Side-chain edits to a minibinder against a Burkholderiaceae HEPN domain protein

The binder covered a helical surface of a HEPN domain-containing protein from Burkholderiaceae, where an exposed phenylalanine and a methionine lay among glutamines and charged side chains, many of them arginines. All structures and effects described here were computed with a structural model and remain unverified by measurement.

Target sequence: MVSLDDLAAYGIELVKADASELQLRNGTGRLYYVAFHLCDQAGEEHCNPLPTQEGKDKGMHERAYLRLEGHCKEPTISNSRLKIICQKARDMRELRTRADYHLDDKFEYDDAREAQQLLFMIRREFKEVQRQLDSAKKKLSQPPEAK

Starting binder, 94 residues: MASYRERILAEAEELEAEEDAILDAAEDPDVREYLAAAFTEVLKVFDLGEPTVEAGLEELDRLEREFQASAGPEQRRIYRFVFDLGRRRYRKID

Co-folded model of the target and the binder:
Amino acid sequence: MVSLDDLAAYGIELVKADASELQLRNGTGRLYYVAFHLCDQAGEEHCNPLPTQEGKDKGMHERAYLRLEGHCKEPTISNSRLKIICQKARDMRELRTRADYHLDDKFEYDDAREAQQLLFMIRREFKEVQRQLDSAKKKLSQPPEAK
Amino acid sequence: MASYRERILAEAEELEAEEDAILDAAEDPDVREYLAAAFTEVLKVFDLGEPTVEAGLEELDRLEREFQASAGPEQRRIYRFVFDLGRRRYRKID
């Protein structure tokens, strides 16, 4: 069994200043895979299904982002935060596309390091989402102030 | 055997535990927001993992200086507090 945390750790190990270009490209791909699945899992947990017409002609990854940023059913989760998460995931997808398919283009340490930073920020944003959910549950269990 | 990166991540986990306790105790939403922002900046340095402890401490100092140029007194005090926690944790990596 491999967790998303295990996969992130593996991808981060490939992003070193002395890494080969192949290691940098592969690390970027592993880091993007983690970001995609975090977003997909959040969509399954917190969102209504993406309407069929909205998802028409979109790939699997784009449908996950459209669902997460536009169809969240949790009133305590900030929609602007979800849009930020999805924007960062799409930025990582562009880096992964360069890493996987543009083999003649430069792909340097700073490109892979950008993917690592984007994933870090996505993970921090999801931690804040969870804190907001936990805080909302706590407030609902407390009586409102009398005045 | 714990690698250098594994030791960085262990200290980051301890810093995250401190963050959870500090944010839970924060009653003022503006203070909580400043704390959360400062912890994110500090933890970013742990996540990227500079090649040496000295480089990591230099990056923490650089980030705090950038922030101080534009921050008010309350934000500066909160960032100093969090960055001091980060530096103490980063020194433990060695």
């Amino acid at each position: 069994m491999v967790s998303l945390d295990d996969l992130a750790a593996y991808g981060i190990e490939l992003v070193k200043a002395d890494a080969s270009e192949l290691q940098l490209r592969n690390g970027t791909g592993r880091l993007y895979y983690v970001a995609f699945h975090l977003c997909d899992q959040a969509g399954e947990e917190h969102c209504n299904p993406l309407p069929t017409q909205e998802g028409k002609d979109k790939g699997m990854h784009e449908r996950a982002y459209l669902r997460l940023e536009g169809h969240c059913k949790e009133p305590t989760i900030s929609n602007s935060r979800l849009k930020i998460i999805c924007q960062k995931a799409r930025d990582m997808r562009e880096l992964r596309t360069r890493a996987d398919y543009h083999l003649d283009d430069k792909f340097e340490y700073d490109d892979a390091r950008e993917a690592q930073q984007l994933l870090f920020m996505i993970r921090r944003e999801f931690k804040e989402v969870q804190r907001q959910l936990d805080s909302a549950k706590k407030k609902l269990s407390q009586p409102p102030e009398a005045k | 055997m714990a690698s250098y990166r594994e030791r960085i991540l262990a200290e980051a986990e301890e810093l995250e535990a401190e963050e959870d306790a500090i944010l839970d105790a924060a009653e003022d939403p503006d203070v909580r927001e400043y704390l959360a922002a400062a912890f994110t900046e500090v933890l970013k340095v742990f996540d990227l993992g500079e090649p040496t402890v000295e480089a990591g401490l230099e990056e923490l100092d650089r980030l705090e200086r950038e922030f101080q140029a534009s921050a008010g007194p309350e934000q500066r005090r909160i960032y100093r507090f969090v960055f001091d926690l980060g530096r103490r944790r980063y020194r433990k990596i060695d």

Helix 1 of the binder presented E19, D20 and L23 to the target's R124, K127 and R131. Helix 2 ran across target E128, M121, F120, Q117 and Q116, and binder E50, in the following loop, paired with target R113. Each candidate was made from, and compared with, the best design so far, termed the parent. All edits were in the binder.

D20E made no appreciable difference to predicted binding, and the parent was retained. In helix 1, D20 had formed salt bridges with target K127 and R131, whereas the longer glutamate held only R131. A new salt bridge between binder E33 and target R81 may have offset the loss.

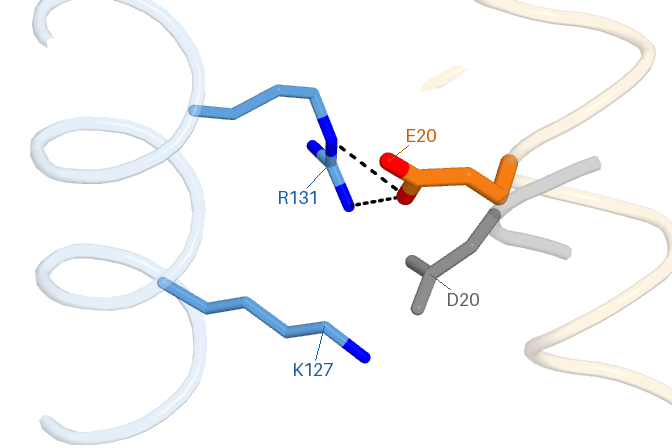
D20E near target K127 and R131, with the old side chain in gray, the new one in orange and target residues in blue. Only one of the repeated predictions is pictured each time, with dashes for its possible hydrogen bonds; the discussion ignores those that don't recur across predictions.

The predicted effect of E19Y+L48S was weaker binding, and the pair was dropped. E19 had formed salt bridges with target R124 and R131, but the uncharged tyrosine found no stable partner. In helix 2, L48 had rested against target R113, Q116 and Q117, while the small serine only grazed R113 and Q117. The binder also shifted, and either edit could have been responsible.

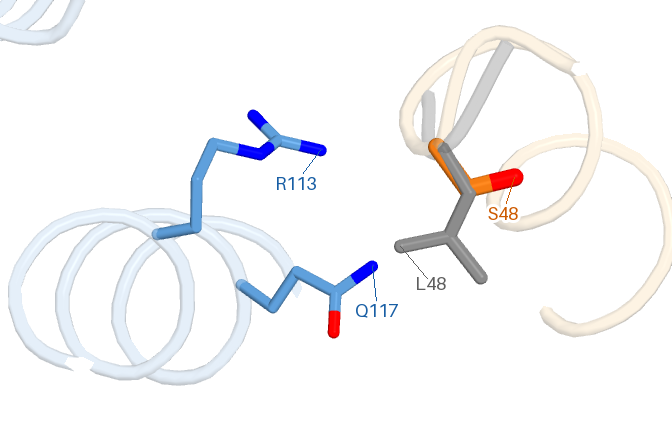
L48S near target R113 and Q117, with the old binder laid onto the new pose.

For D47G+L48V, the predicted verdict was a loss, so the parent stood. D47 had lain against target F120 and made a backbone hydrogen bond to Q116. The binder now adopted a different pose, with glycine only brushing the surface and valine lying on target M121, away from the leucine's three partners. Shrinking both side chains probably left this end of helix 2 poorly anchored.

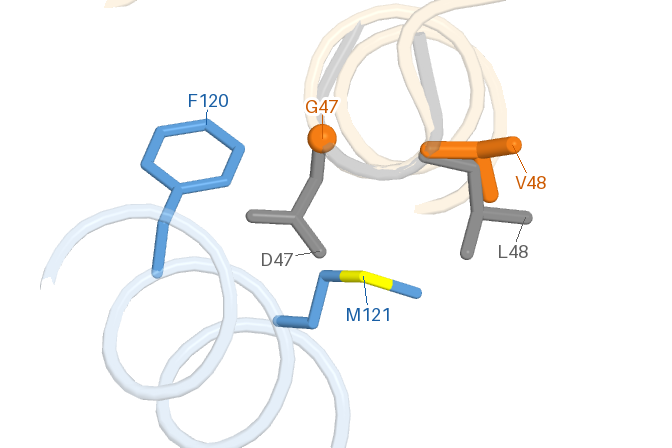
D47G+L48V near target F120 and M121, with the old binder laid onto the new pose.

Scoring placed L23W+L43D far below the parent in predicted binding, and it was discarded. L23 had packed against target R131 and L43 against F120, but the candidate could not be placed reliably on the target. A charged aspartate beside an aromatic ring and a bulky tryptophan in a leucine's space were both plausible causes.

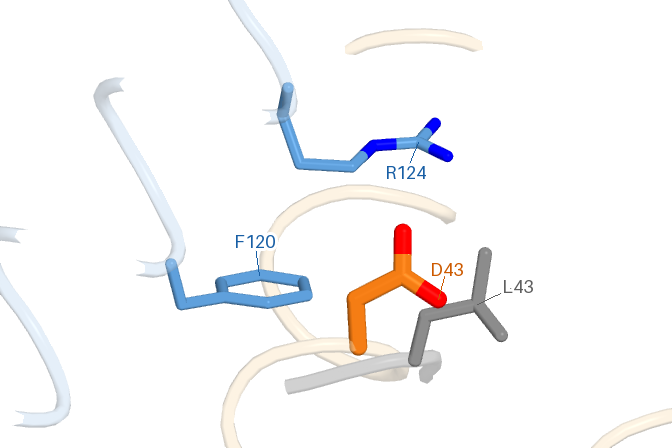
L43D near target F120 and R124, with the variant laid onto the earlier design's pose.

R32H+K44V made predicted binding stronger, and this candidate became the parent. In helix 2, R32 had formed a salt bridge with target E128 but sat close to the like-charged R131. Histidine hydrogen-bonded to E128 without that repulsion. Valine kept the lysine's contact with target F120 and added Q117, and binder E33 paired with target R81. Removing two positive charges plausibly suited this arginine-rich surface, although neither edit was tested alone.

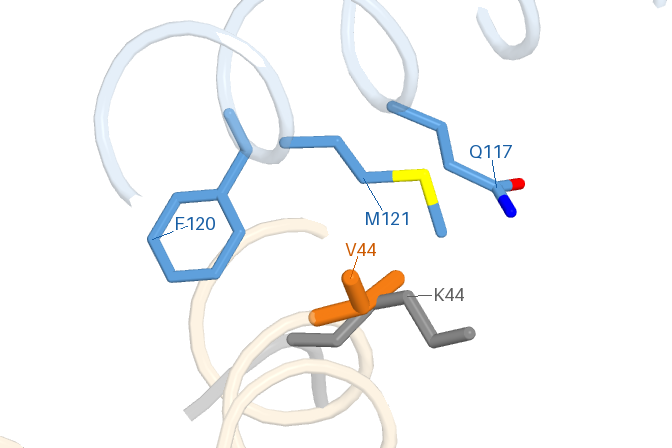
K44V near target Q117, F120 and M121.

The expected effect of D20G was much weaker binding, and it was not kept. Glycine removed the carboxylate that had bridged target K127 and R131, and no dependable pose emerged. Since glutamate had been tolerated, the position appeared to need an acid, though glycine may also have destabilized helix 1.

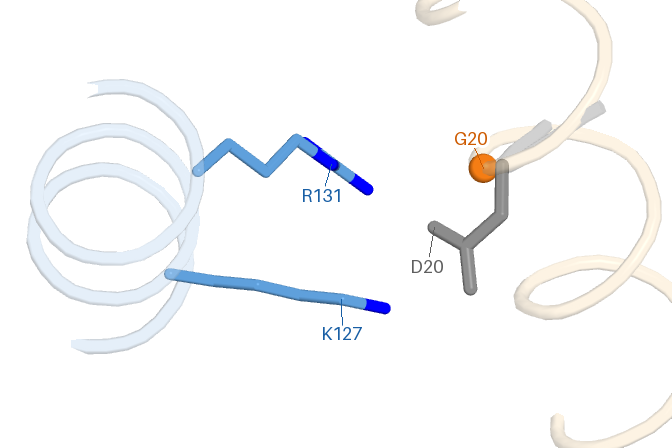
D20G near target K127 and R131, with the variant laid onto the earlier design's pose.

E13A+E18R was scored as a predicted gain and became the parent. Neither helix 1 position made lasting contact with the target before or after, so the contacts did not explain the result. An effect within the binder, such as alanine's preference for helices, was one possibility.

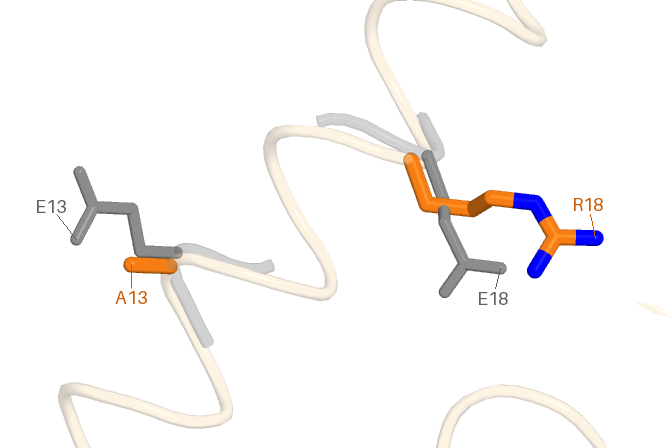
E13A+E18R, with no target residue close enough to be drawn.

V44T+D47V ranked far below the parent in modelled binding and was set aside. Threonine kept the valine's contacts with target Q117 and F120, though with a more polar side chain. V47 still touched F120 but lost both the backbone and side-chain hydrogen bonds that D47 made to target Q116 in this parent. Those bonds were the most visible loss, but a cost from threonine could not be excluded.

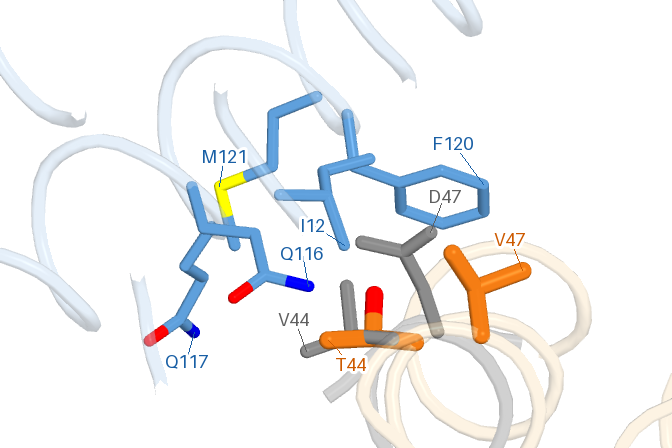
V44T+D47V near target I12, Q116, Q117, F120 and M121.

G49I+E50L made predicted binding much weaker, leaving the parent unchanged. In the loop, leucine could not reproduce the salt bridge from E50 to target R113, and isoleucine lost the glycine's glancing contact with the same arginine. Binder D47 also lost a hydrogen bond to target Q116, and L48 its packing there, suggesting that the disturbance extended into helix 2.

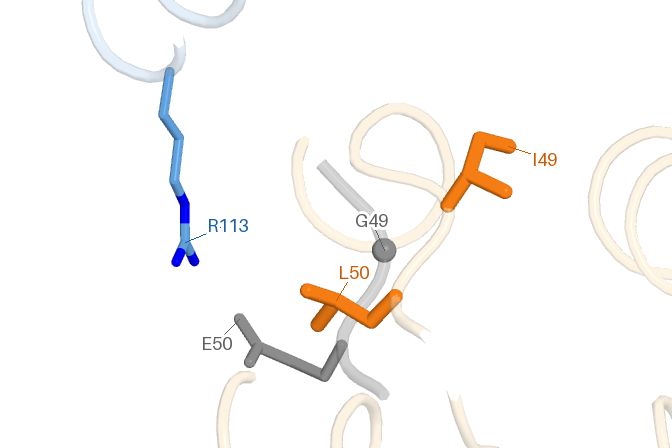
G49I+E50L near target R113.

The predicted effect of A36H was stronger binding, and the edit was carried into a new parent. In helix 2, the alanine had hardly reached target R124 and E128. Histidine packed against both and hydrogen-bonded to E125, its polar ring apparently filling a gap among these charged side chains. Further contacts formed between binder D24 and target R131, binder L43 and target R124, and binder V44 and target M121, while binder E16 lost a salt bridge to target R124.

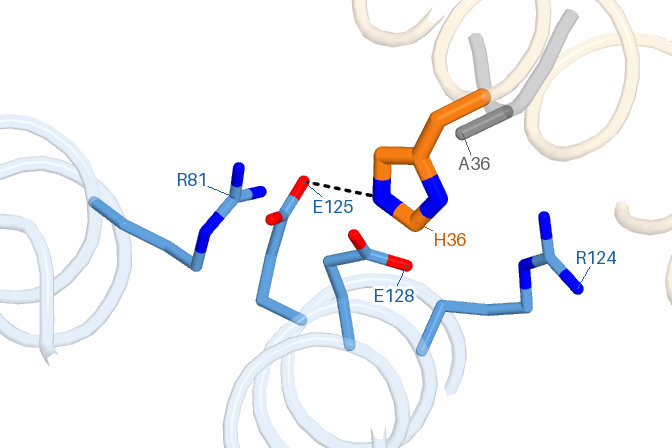
A36H near target R81, R124, E125 and E128.

For D20E+L48N, the computed verdict was a large loss, and neither edit was kept. E20 preserved both salt bridges, to target K127 and R131. Asparagine gained a hydrogen bond to target Q117 but gave up the leucine's packing on Q116 and its backbone hydrogen bond to R113. Because D20E alone had been neutral in an earlier parent, L48N was the likelier cause.

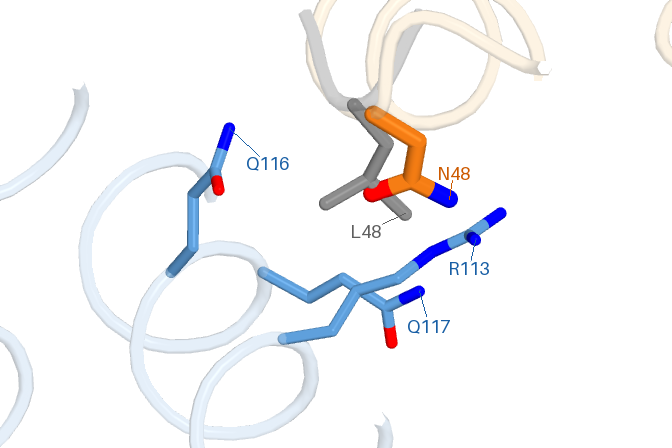
L48N near target R113, Q116 and Q117.

Scoring put D24E+D47P far below the parent in predicted binding, and it too was dropped. In helix 1, the longer glutamate lost the salt bridge from D24 to target R131. Proline stayed against target F120 but made neither hydrogen bond to Q116, and binder L43, V44 and L48 each lost a contact. Proline fits helices poorly and may have distorted this stretch, although its effect was not isolated.

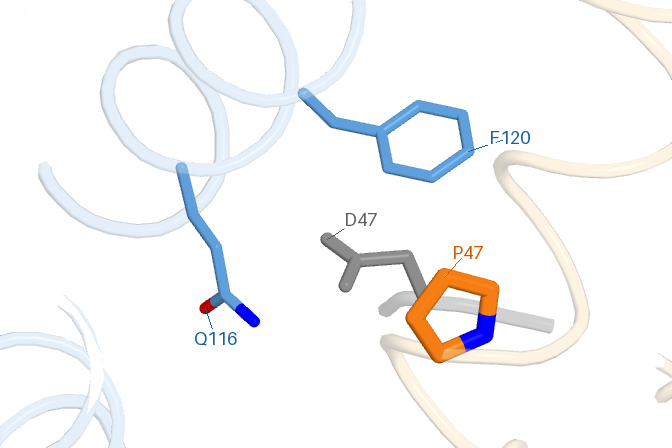
D47P near target Q116 and F120.

H36Q+L48Y made modelled binding much weaker, so the parent was retained. Glutamine touched only target E128, losing the histidine's packing on R124 and hydrogen bond to E125. Tyrosine kept the contacts with target R113 but not those with Q116 and Q117, and binder E50 no longer paired with R113. Both sites lost contacts, so the cost could not be assigned to one.

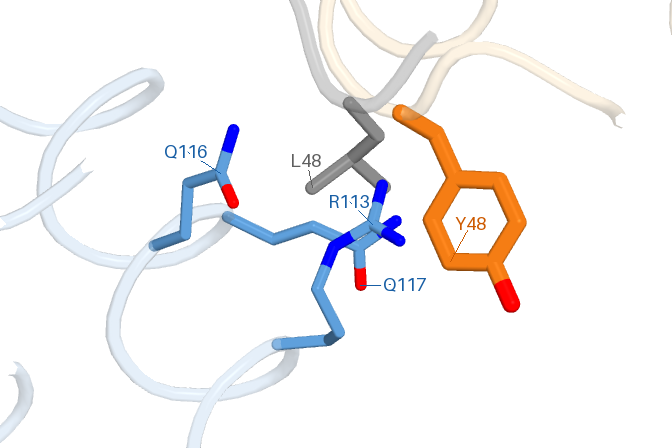
L48Y near target R113, Q116 and Q117.

The computed effect of E33Y was weaker binding, and the parent stood. In helix 2, E33 had formed a salt bridge with target R81 while lying near the like-charged E128. Tyrosine made no persistent contact, and binder H36 lost its hold on target R124 and E125. The salt bridge thus appeared to be worth more than the repulsion cost, perhaps partly by positioning the histidine.

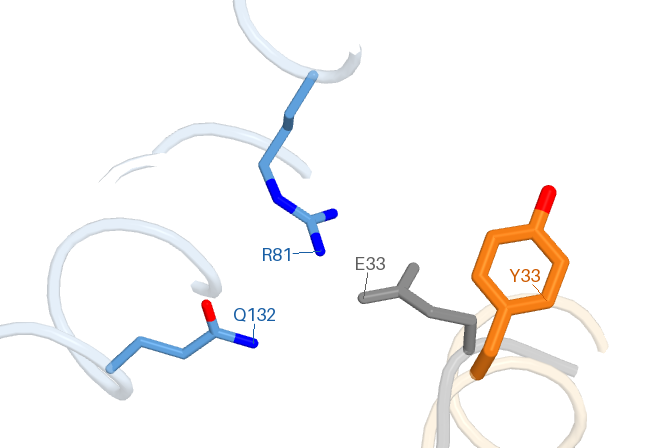
E33Y near target R81 and Q132.

G49L was scored as a large predicted loss and was not kept. Only the glycine's faint contact with target R113 disappeared, too little to account for the result. As isoleucine here had also been part of a large loss, the loop may need a backbone conformation that glycine adopts more easily.

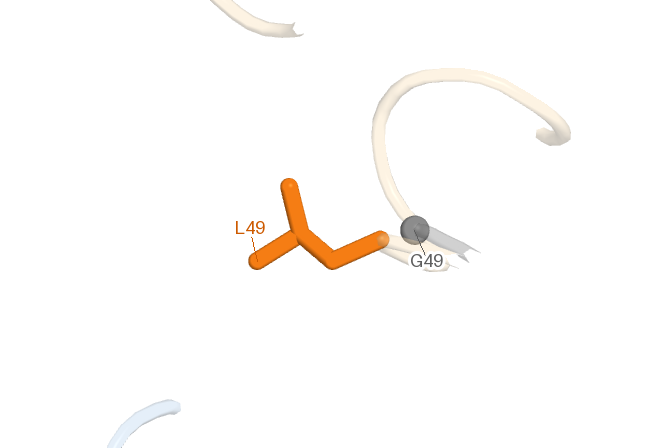
G49L, with no target residue close enough to be drawn.

The best design overall carried E13A+E18R+R32H+A36H+K44V. Its predicted binding was far better than that of the start, and its interface was modelled with confidence.

Final binder: MASYRERILAEAAELEAREDAILDAAEDPDVHEYLHAAFTEVLVVFDLGEPTVEAGLEELDRLEREFQASAGPEQRRIYRFVFDLGRRRYRKID

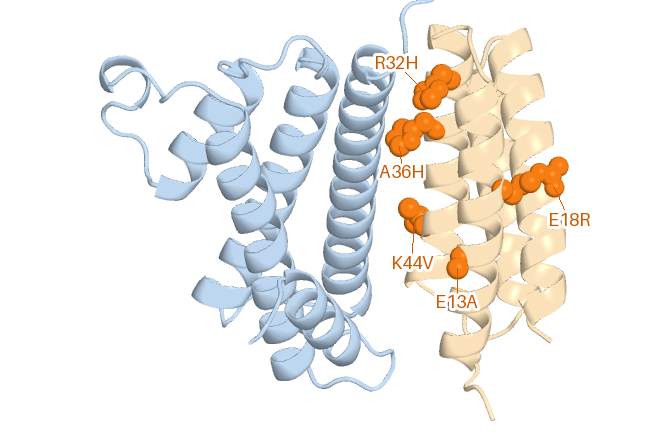
The final complex, with the target in pale blue, the binder in pale orange and side chains that differ from the start as orange spheres.

The predictions favored a nonpolar center, with binder L43 and V44 covering target F120 and M121, flanked by acids facing the target's basic residues. These included an acid at binder position 20 for target K127 and R131, E33 for target R81 and, on evidence from paired edits only, E19, D24 and E50 for target R124, R131 and R113. Histidine suited binder position 36, among target R124, E125 and E128, and probably position 32 beside target E128. At the end of helix 2, the predictions favored D47 to hydrogen-bond with target Q116, L48 to span target R113, Q116 and Q117, and glycine at binder position 49. They argued against removing the paired acids or putting bulk at position 49 and, less directly, against charge or polarity over target F120, positive charge near target R131, and replacement of binder D47 or L48.